An arginine on one strand of the target, a DUF167 domain-containing protein from Pirellulaceae, offers its long, positively charged side chain to two loops of a designed nanobody. The structures here are computed, and every effect on binding reflects how a model judges the predicted interface, with nothing measured.

Target sequence: MIEVAVHAKPGASKNVVGGTHDGRLQVRVTAPADKGKANAAIRKVLGKALSIPPSSIELISGATSRQKRFAIDADAQTADRIQNELQRLMTSG

Starting nanobody: QVQLVESGGGVVQAGGSLRLSCAASGSIKNIESMAWYRQAPGNVRRLVAAIYIIINTINYEDSVRGRFTISRDNAENTVSLQMNSLKPEDTAIYYCNVTRLNISTGIIVKSWGQGTQVTVSS

The predicted pose of the binder on its target:
């Protein structure tokens, strides 16, 4: 299991995963700042960016904050791939 | 590495109070959260209370809200759990948890204490 710190930007013009804000992966979603809608959208775009199902991604904290923490249920090999992809996403931005 | 040392566990009668303390030492950078978990016999380890430092938020499990208070002393890197109005259902091993952010990967790194037993007799 991996936990990822995210800086969320709801209400964006498009869905984008990449870049960093204060050490956190930046996630932009078109969904409105309505906490339930934005959080669901973030799980979907993050799942797509990491090539994992959204059902393996759970919001742990920050439901009403732009600074969110998600848990990802993954085996050891999948976890290694995700860590490498996160580092790549953090530097693309 | 981070080392966590828990103290304050013990045996207490229902309605009583205990204060758990956890001191963190070692390489303590970019702390994201400090928390207490508990594990009753035959059950999974569950969150009791957490301080999420960056978002300045405190969360409690519903069953302890109003009875337990989590607090932090920044100068000593200590997290404490004041447990009041204790019930037999609160009997468990209590574990200290500290998480840190790896700013290169955005990944949260966890550290755990060895656990301290709390037993509430009726």
């Amino acid at each position: 299991m991996i936990e990822v710190a995210v800086h969320a930007k709801p209400g964006a013009s498009k869905n984008v995963v990449g870049g960093t804000h204060d050490g956190r992966l930046q996630v932009r979603v078109t969904a409105p700042a309505d906490k339930g809608k934005a959080n669901a959208a973030i799980r979907k775009v993050l799942g797509k960016a990491l090539s994992i199902p959204p059902s393996s991604i759970e919001l742990i904290s920050g439901a009403t904050s732009r600074q969110k923490r998600f848990a990802i249920d993954a085996d050891a090999q999948t976890a290694d791939r995700i860590q490498n992809e996160l580092q790549r996403l953090m530097t693309s931005g | 590495q981070v080392q966590l040392v828990e103290s304050g566990g013990g045996v207490v009668q229902a309605g009583g109070s205990l204060r758990l303390s956890c001191a963190a030492s070692g390489s303590i950078k970019n702390i994201e959260s400090m928390a207490w978990y508990r594990q009753a016999p035959g059950n999974v380890r569950r969150l009791v209370a957490a301080i999420y430092i960056i978002i300045n938020t405190i969360n409690y499990e519903d069953s302890v809200r109003g009875r337990f208070t989590i607090s932090r002393d920044n100068a000593e890197n200590t997290v404490s759990l004041q447990m009041n109005s204790l019930k037999p259902e609160d009997t468990a091993i209590y574990y200290c948890n500290v998480t840190r952010l790896n700013i290169s990967t955005g990944i949260i790194v966890k550290s755990w204490g060895q656990g301290t037993q709390v037993t509430v007799s009726s």

Residues are numbered sequentially along each chain, without an antibody numbering scheme. That arginine, target Arg69, hydrogen bonds to binder Ser33 in CDR1 and Thr99 in CDR3. Binder Glu32 forms a salt bridge with target Arg24, CDR2 rests on target Ser61 and Gln67, and CDR3 pairs with the target strand carrying Glu3 and Ala5. Each round is compared with the parent sequence, meaning the best design so far.

The first round makes the replacement G106Y, and predicted affinity falls. Binder Gly106, in CDR3, forms a backbone hydrogen bond with target Ala5, but with tyrosine the model cannot place the nanobody reliably. Paired backbones sit close together, so there may be too little room for a ring.

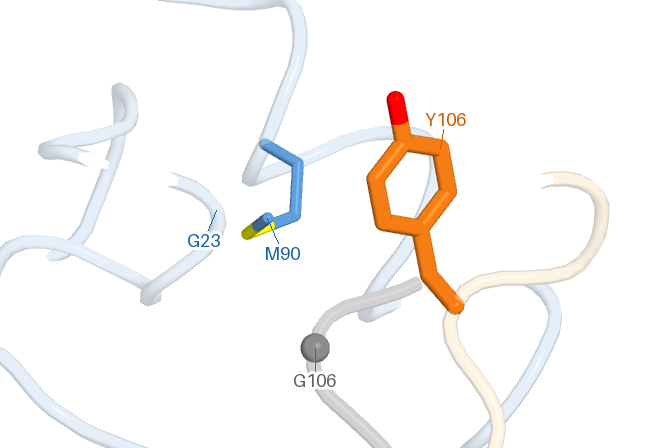
G106Y laid onto the parent's pose near target Gly23 and Met90, with the old side chain gray, the new one orange and target residues blue, as in all close-ups. Dashes in these pictures mark polar contacts in a single prediction; the discussion ignores those that don't recur across predictions.

Y52F leaves predicted affinity about the same. Binder Tyr52, in CDR2, lies against target Ser61, whereas phenylalanine only grazes Arg69. The hydroxyl appears dispensable, but removing it brings no advantage, and tyrosine stays.

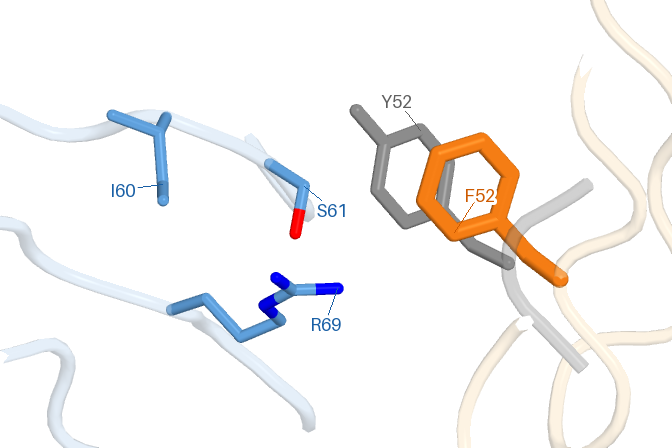
Y52F with target Ile60, Ser61 and Arg69.

G106F is predicted to weaken binding. Where glycine pairs with target Ala5, phenylalanine leaves the docking uncertain, as tyrosine does. This suggests that the difficulty lies in the bulk of the ring, with or without a hydroxyl.

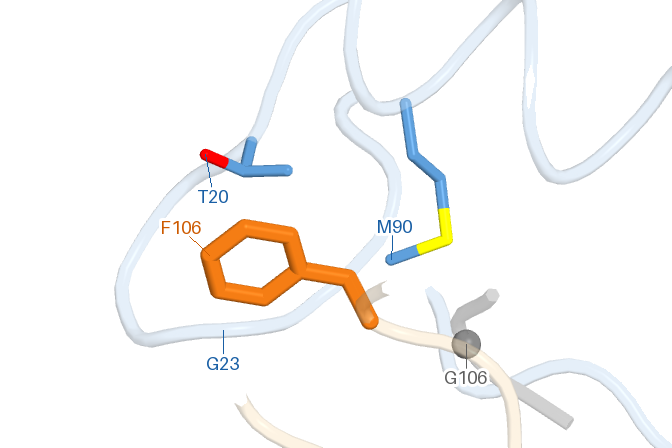
G106F with target Thr20, Gly23 and Met90.

With I107N, predicted affinity drops. Binder Ile107 nestles against Ile2 on a target strand and Gln83 and Leu86 on a helix, and the asparagine variant has no dependable arrangement. A polar amide is probably a poor match for this largely hydrophobic patch, since burying it costs hydrogen bonds to water.

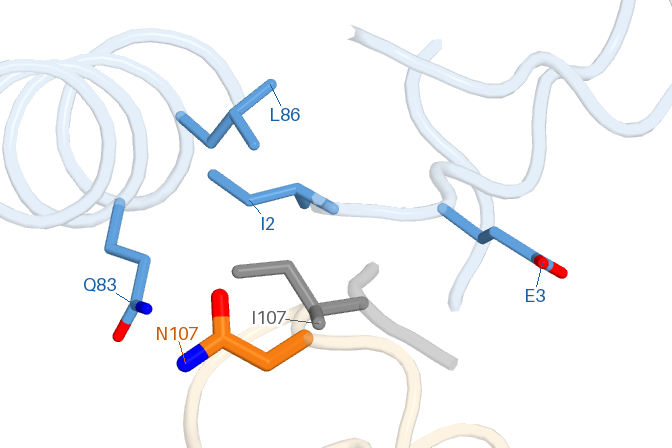
I107N laid onto the parent's pose, with target Ile2, Glu3, Gln83 and Leu86.

The pair I103H/G106F is predicted to diminish binding. In the parent sequence, binder Ile103 touches target Gly23 and Gly106 bonds to Ala5, while the variant yields no trustworthy complex. G106F is unfavorable by itself, so this round says little about histidine.

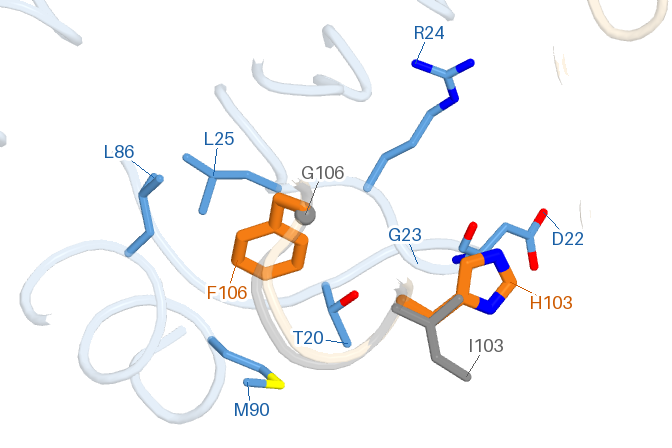
I103H/G106F with target Thr20, Asp22, Gly23, Arg24, Leu25, Leu86 and Met90.

I103K is predicted to strengthen binding. Isoleucine at this CDR3 position contacts only target Gly23. Lysine keeps that contact, lies along neighboring Asp22 and forms a salt bridge with it, while binder Ile55 gains a contact with target Ser61. The likely benefit is that a long, flexible side chain can cover the loop and still bring a positive charge to its acidic residue. This variant becomes the parent sequence.

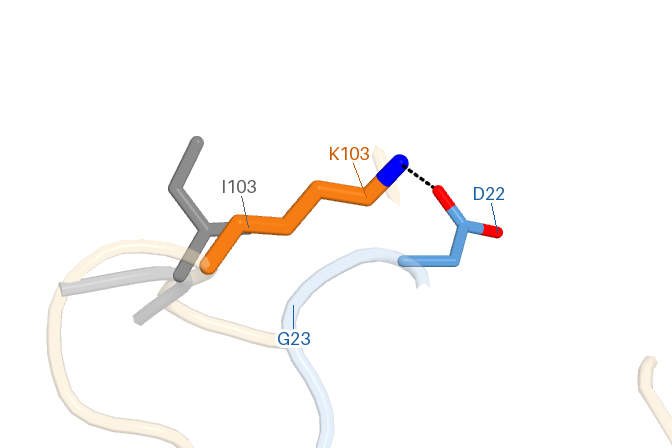
I103K with target Asp22 and Gly23.

Under T99E/L101W, predicted affinity falls sharply. Glutamate turns the hydrogen bond from binder position 99 to target Arg69 into a salt bridge, but also approaches the like charge of target Glu3. Tryptophan retains the contacts of binder Leu101 with target Ala5, Gly23 and Arg24, and adds a hydrogen bond to the Gly23 backbone.

Elsewhere, binder Ser33, Tyr52 and Ile54 lose contacts with target Arg69, Ser61 and Arg24, respectively, and binder Lys110 comes near the positive Arg69. Repulsion and a disturbed fit may outweigh the new bonds, though the two replacements cannot be judged separately.

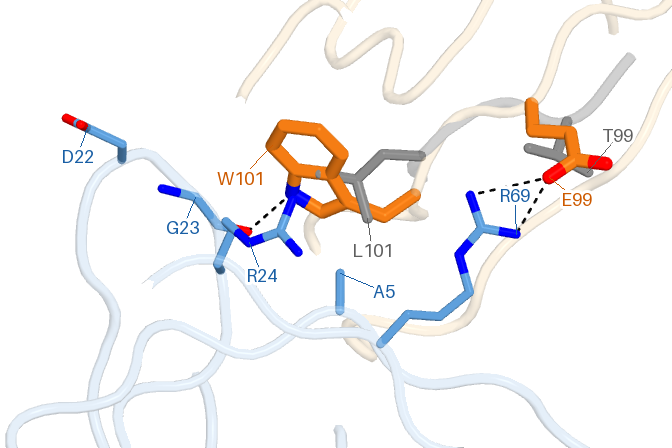
T99E/L101W with target Ala5, Asp22, Gly23, Arg24 and Arg69.

I55V/G106D is predicted to weaken binding greatly. In the parent sequence, binder Ile55 in CDR2 touches target Ser61, Gly62 and Ser65, and Gly106 pairs with Ala5. The variant finds no convincing position on the target. Valine has less reach, and aspartate puts a charge in a seemingly tight space, so either or both could be responsible.

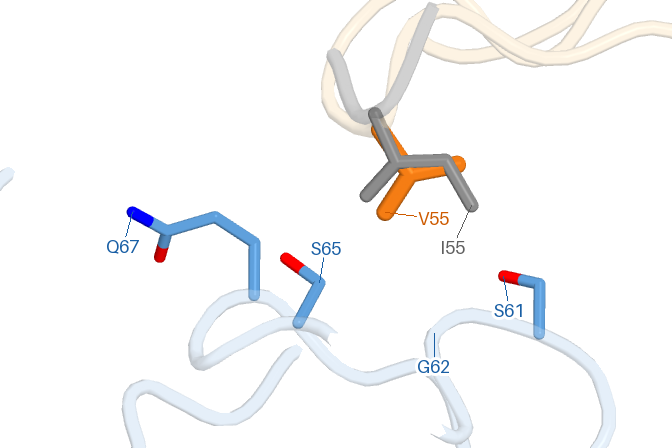
The I55V replacement of I55V/G106D laid onto the parent's pose, with target Ser61, Gly62, Ser65 and Gln67.

L101M brings a steep fall in predicted affinity. Binder Leu101 fits against target Ala5, Gly23 and Arg24, and with methionine the model no longer settles on a binding mode. Both side chains are hydrophobic and similar in size, which suggests that leucine's branched shape matters.

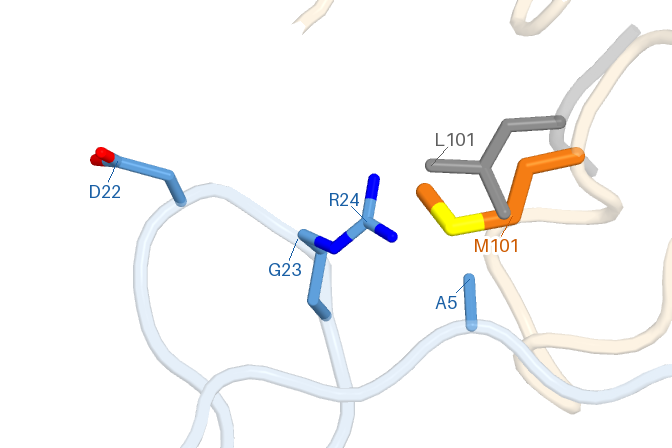
L101M with target Ala5, Asp22, Gly23 and Arg24.

Y52A is predicted to diminish binding. Alanine loses the tyrosine's contact with target Ser61 and finds no lasting substitute. Binder Ile55 also leaves Ser61, and both Ser33 and Thr99 lose their hydrogen bonds to target Arg69. Since phenylalanine is tolerated here, the ring may help support the surrounding interface.

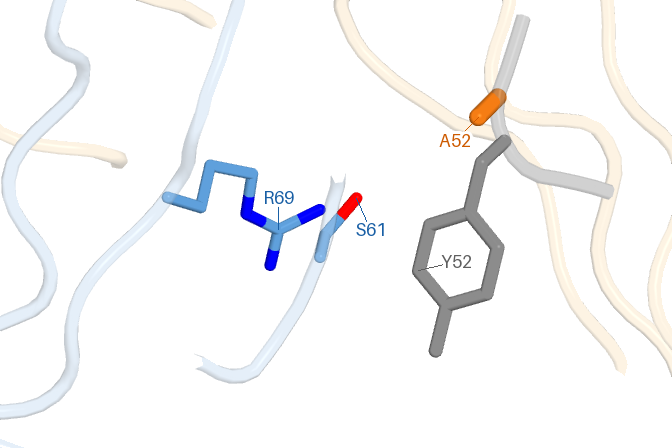
Y52A with target Ser61 and Arg69.

Predicted affinity holds about level with I108L. Like binder Ile108, leucine bonds to the backbone of target Glu3 and rests against Glu3 and Arg69, and it also reaches Ala5. Meanwhile, binder Ile55 loses target Ser61, Thr99 loses its bond to Arg69, and Lys110 approaches that arginine. Gains and losses may cancel, and isoleucine is retained.

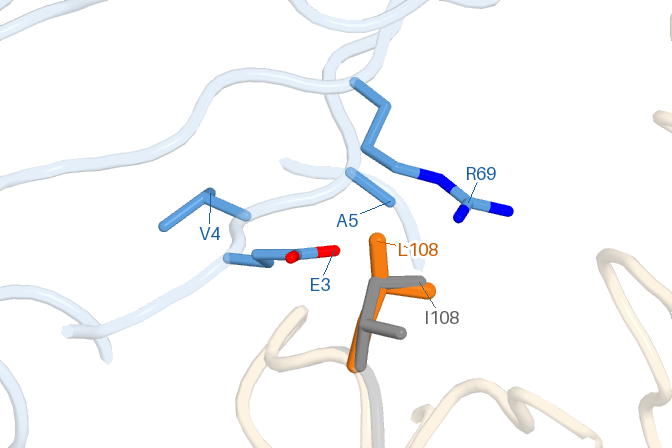
I108L with target Glu3, Val4, Ala5 and Arg69.

L101F is predicted to diminish binding severely. The leucine's contacts with target Ala5, Gly23 and Arg24 give way to an ill-defined complex. A flat, larger ring apparently fits no better than methionine's unbranched chain, again pointing to shape.

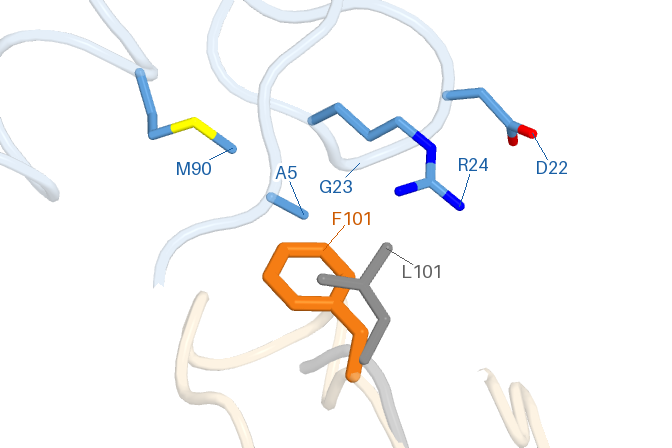
L101F laid onto the parent's pose, with target Ala5, Asp22, Gly23, Arg24 and Met90.

With K110S, predicted affinity rises. Binder Lys110 lies against target Glu3 and forms a salt bridge with it, whereas serine makes no persistent target contact. Binder Ile108 gains a contact with target Ala5. These changes do not fully explain the result. An exposed salt bridge can be worth little, and serine may avoid the repulsion from Arg69 suggested by two earlier variants. K110S joins I103K in the parent sequence.

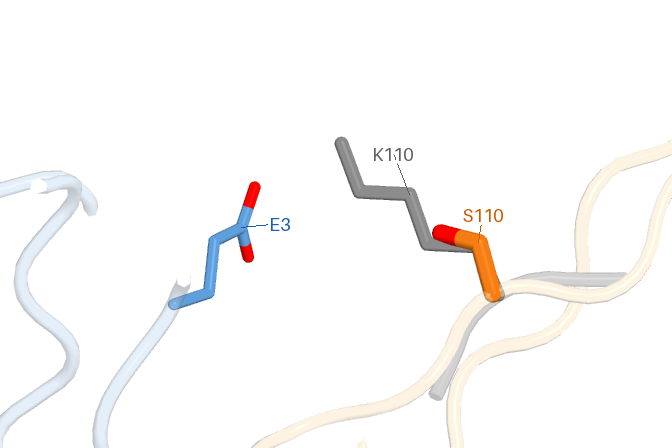
K110S with target Glu3.

L101Y/N102Q is predicted to weaken binding substantially. In the parent sequence, binder Leu101 sits on target Gly23 and Arg24, while Asn102 just brushes Gly23. The model cannot dock the variant with any certainty. The other results at position 101 make tyrosine the likelier cause, but glutamine is not tested alone.

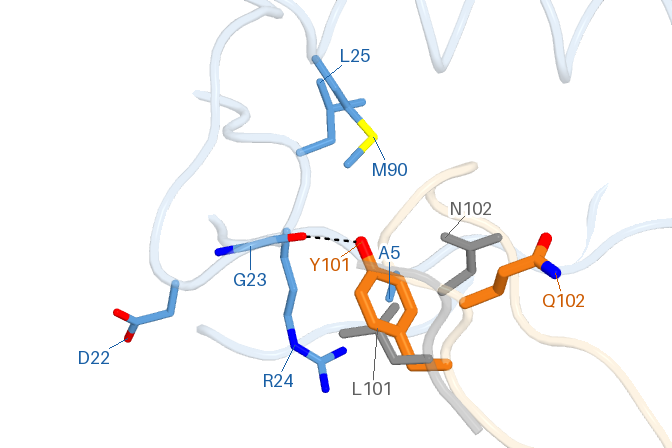
L101Y/N102Q with target Ala5, Asp22, Gly23, Arg24, Leu25 and Met90.

S104E makes no appreciable difference to predicted binding. Serine and glutamate at this CDR3 position both have only marginal contact with target Met90. The new charge presumably stays in water, and the replacement is not kept.

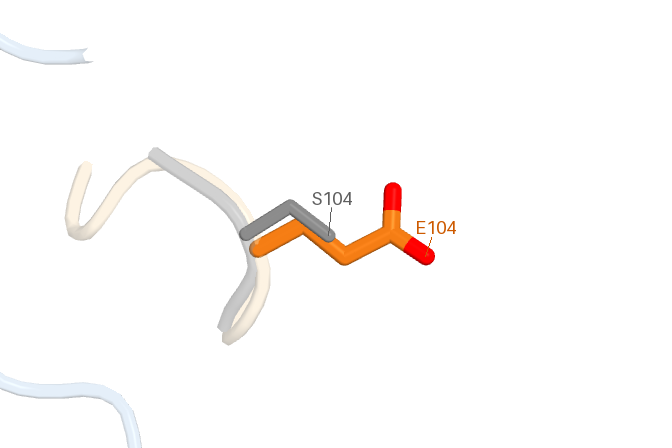
S104E, with no target residue close enough to be drawn.

T99S/G106A is predicted to boost binding. Binder Ser99 preserves the hydrogen bond to target Arg69, although it gives up threonine's packing against that side chain. Ala106 maintains the backbone bond to target Ala5 and adds contacts with Arg24, Leu25 and Met90. A methyl group plausibly fills a space too small for the rings tried earlier. Neither replacement is tested alone, so the gain belongs to the pair, and both enter the parent sequence.

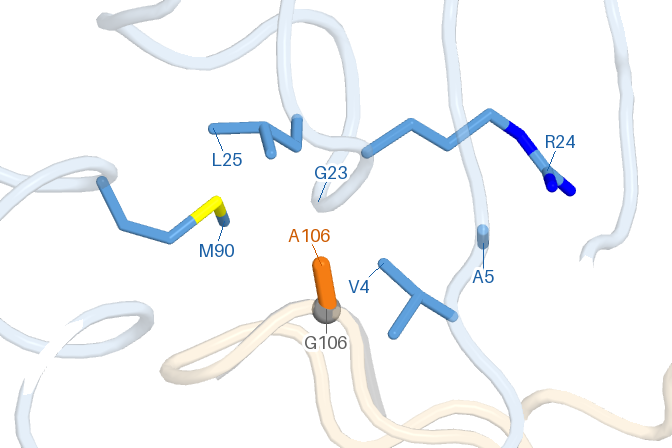
The G106A replacement of T99S/G106A, with target Val4, Ala5, Gly23, Arg24, Leu25 and Met90.

R100Q/S104E leaves predicted affinity essentially unchanged. Neither arginine nor glutamine at binder position 100 holds a contact with the target, and position 104 still only skims Met90. Both appear peripheral, and the parent sequence stands.

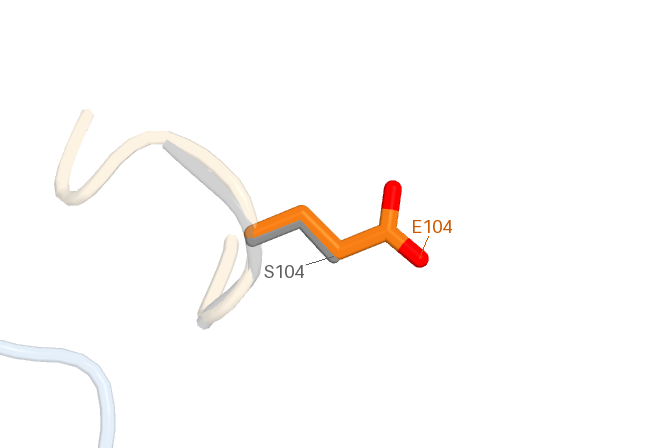
The S104E replacement of R100Q/S104E, with no target residue close enough to be drawn.

The best design overall carries T99S/I103K/G106A/K110S. Its predicted binding is far stronger than that of the starting nanobody, and the model is confident in its interface.

Final nanobody: QVQLVESGGGVVQAGGSLRLSCAASGSIKNIESMAWYRQAPGNVRRLVAAIYIIINTINYEDSVRGRFTISRDNAENTVSLQMNSLKPEDTAIYYCNVSRLNKSTAIIVSSWGQGTQVTVSS

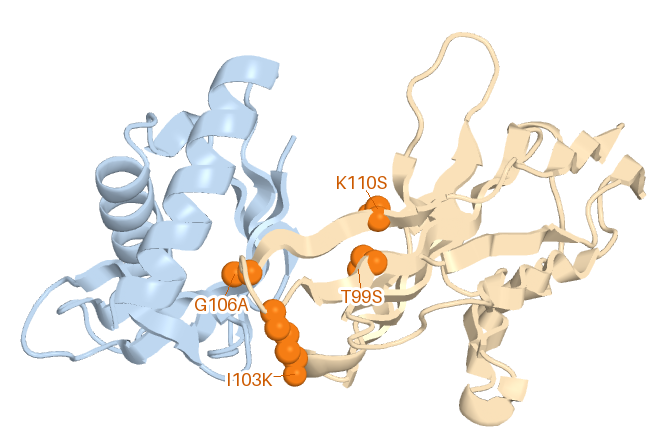
The whole final complex, with the target pale blue, the binder pale orange and the side chains that differ from the start as orange spheres.

Against this target, the predictions favor a CDR3 that pairs its backbone with target Glu3 and Ala5 through binder positions 108 and 106. Position 106 suits a very small side chain, with alanine reaching target Arg24, Leu25 and Met90, while 108 accepts isoleucine or leucine. The favored design keeps hydrophobic Ile107 against target Ile2, Gln83 and Leu86, fits Leu101 against Gly23 and Arg24, and directs Lys103 at Asp22. Small hydroxyl side chains at binder positions 33 and 99 hold target Arg69, supported by an aromatic ring at 52, and binder Glu32 pairs with target Arg24. Serine is preferred to lysine at 110, while 100 and 104 appear permissive.

The predictions argue against rings at binder position 106, a polar residue at 107, trimming 52 to alanine, and exchanging Leu101 for methionine or an aromatic residue. Added charges deserve particular caution near target Glu3 and Arg69, where a side chain that attracts one can repel the other.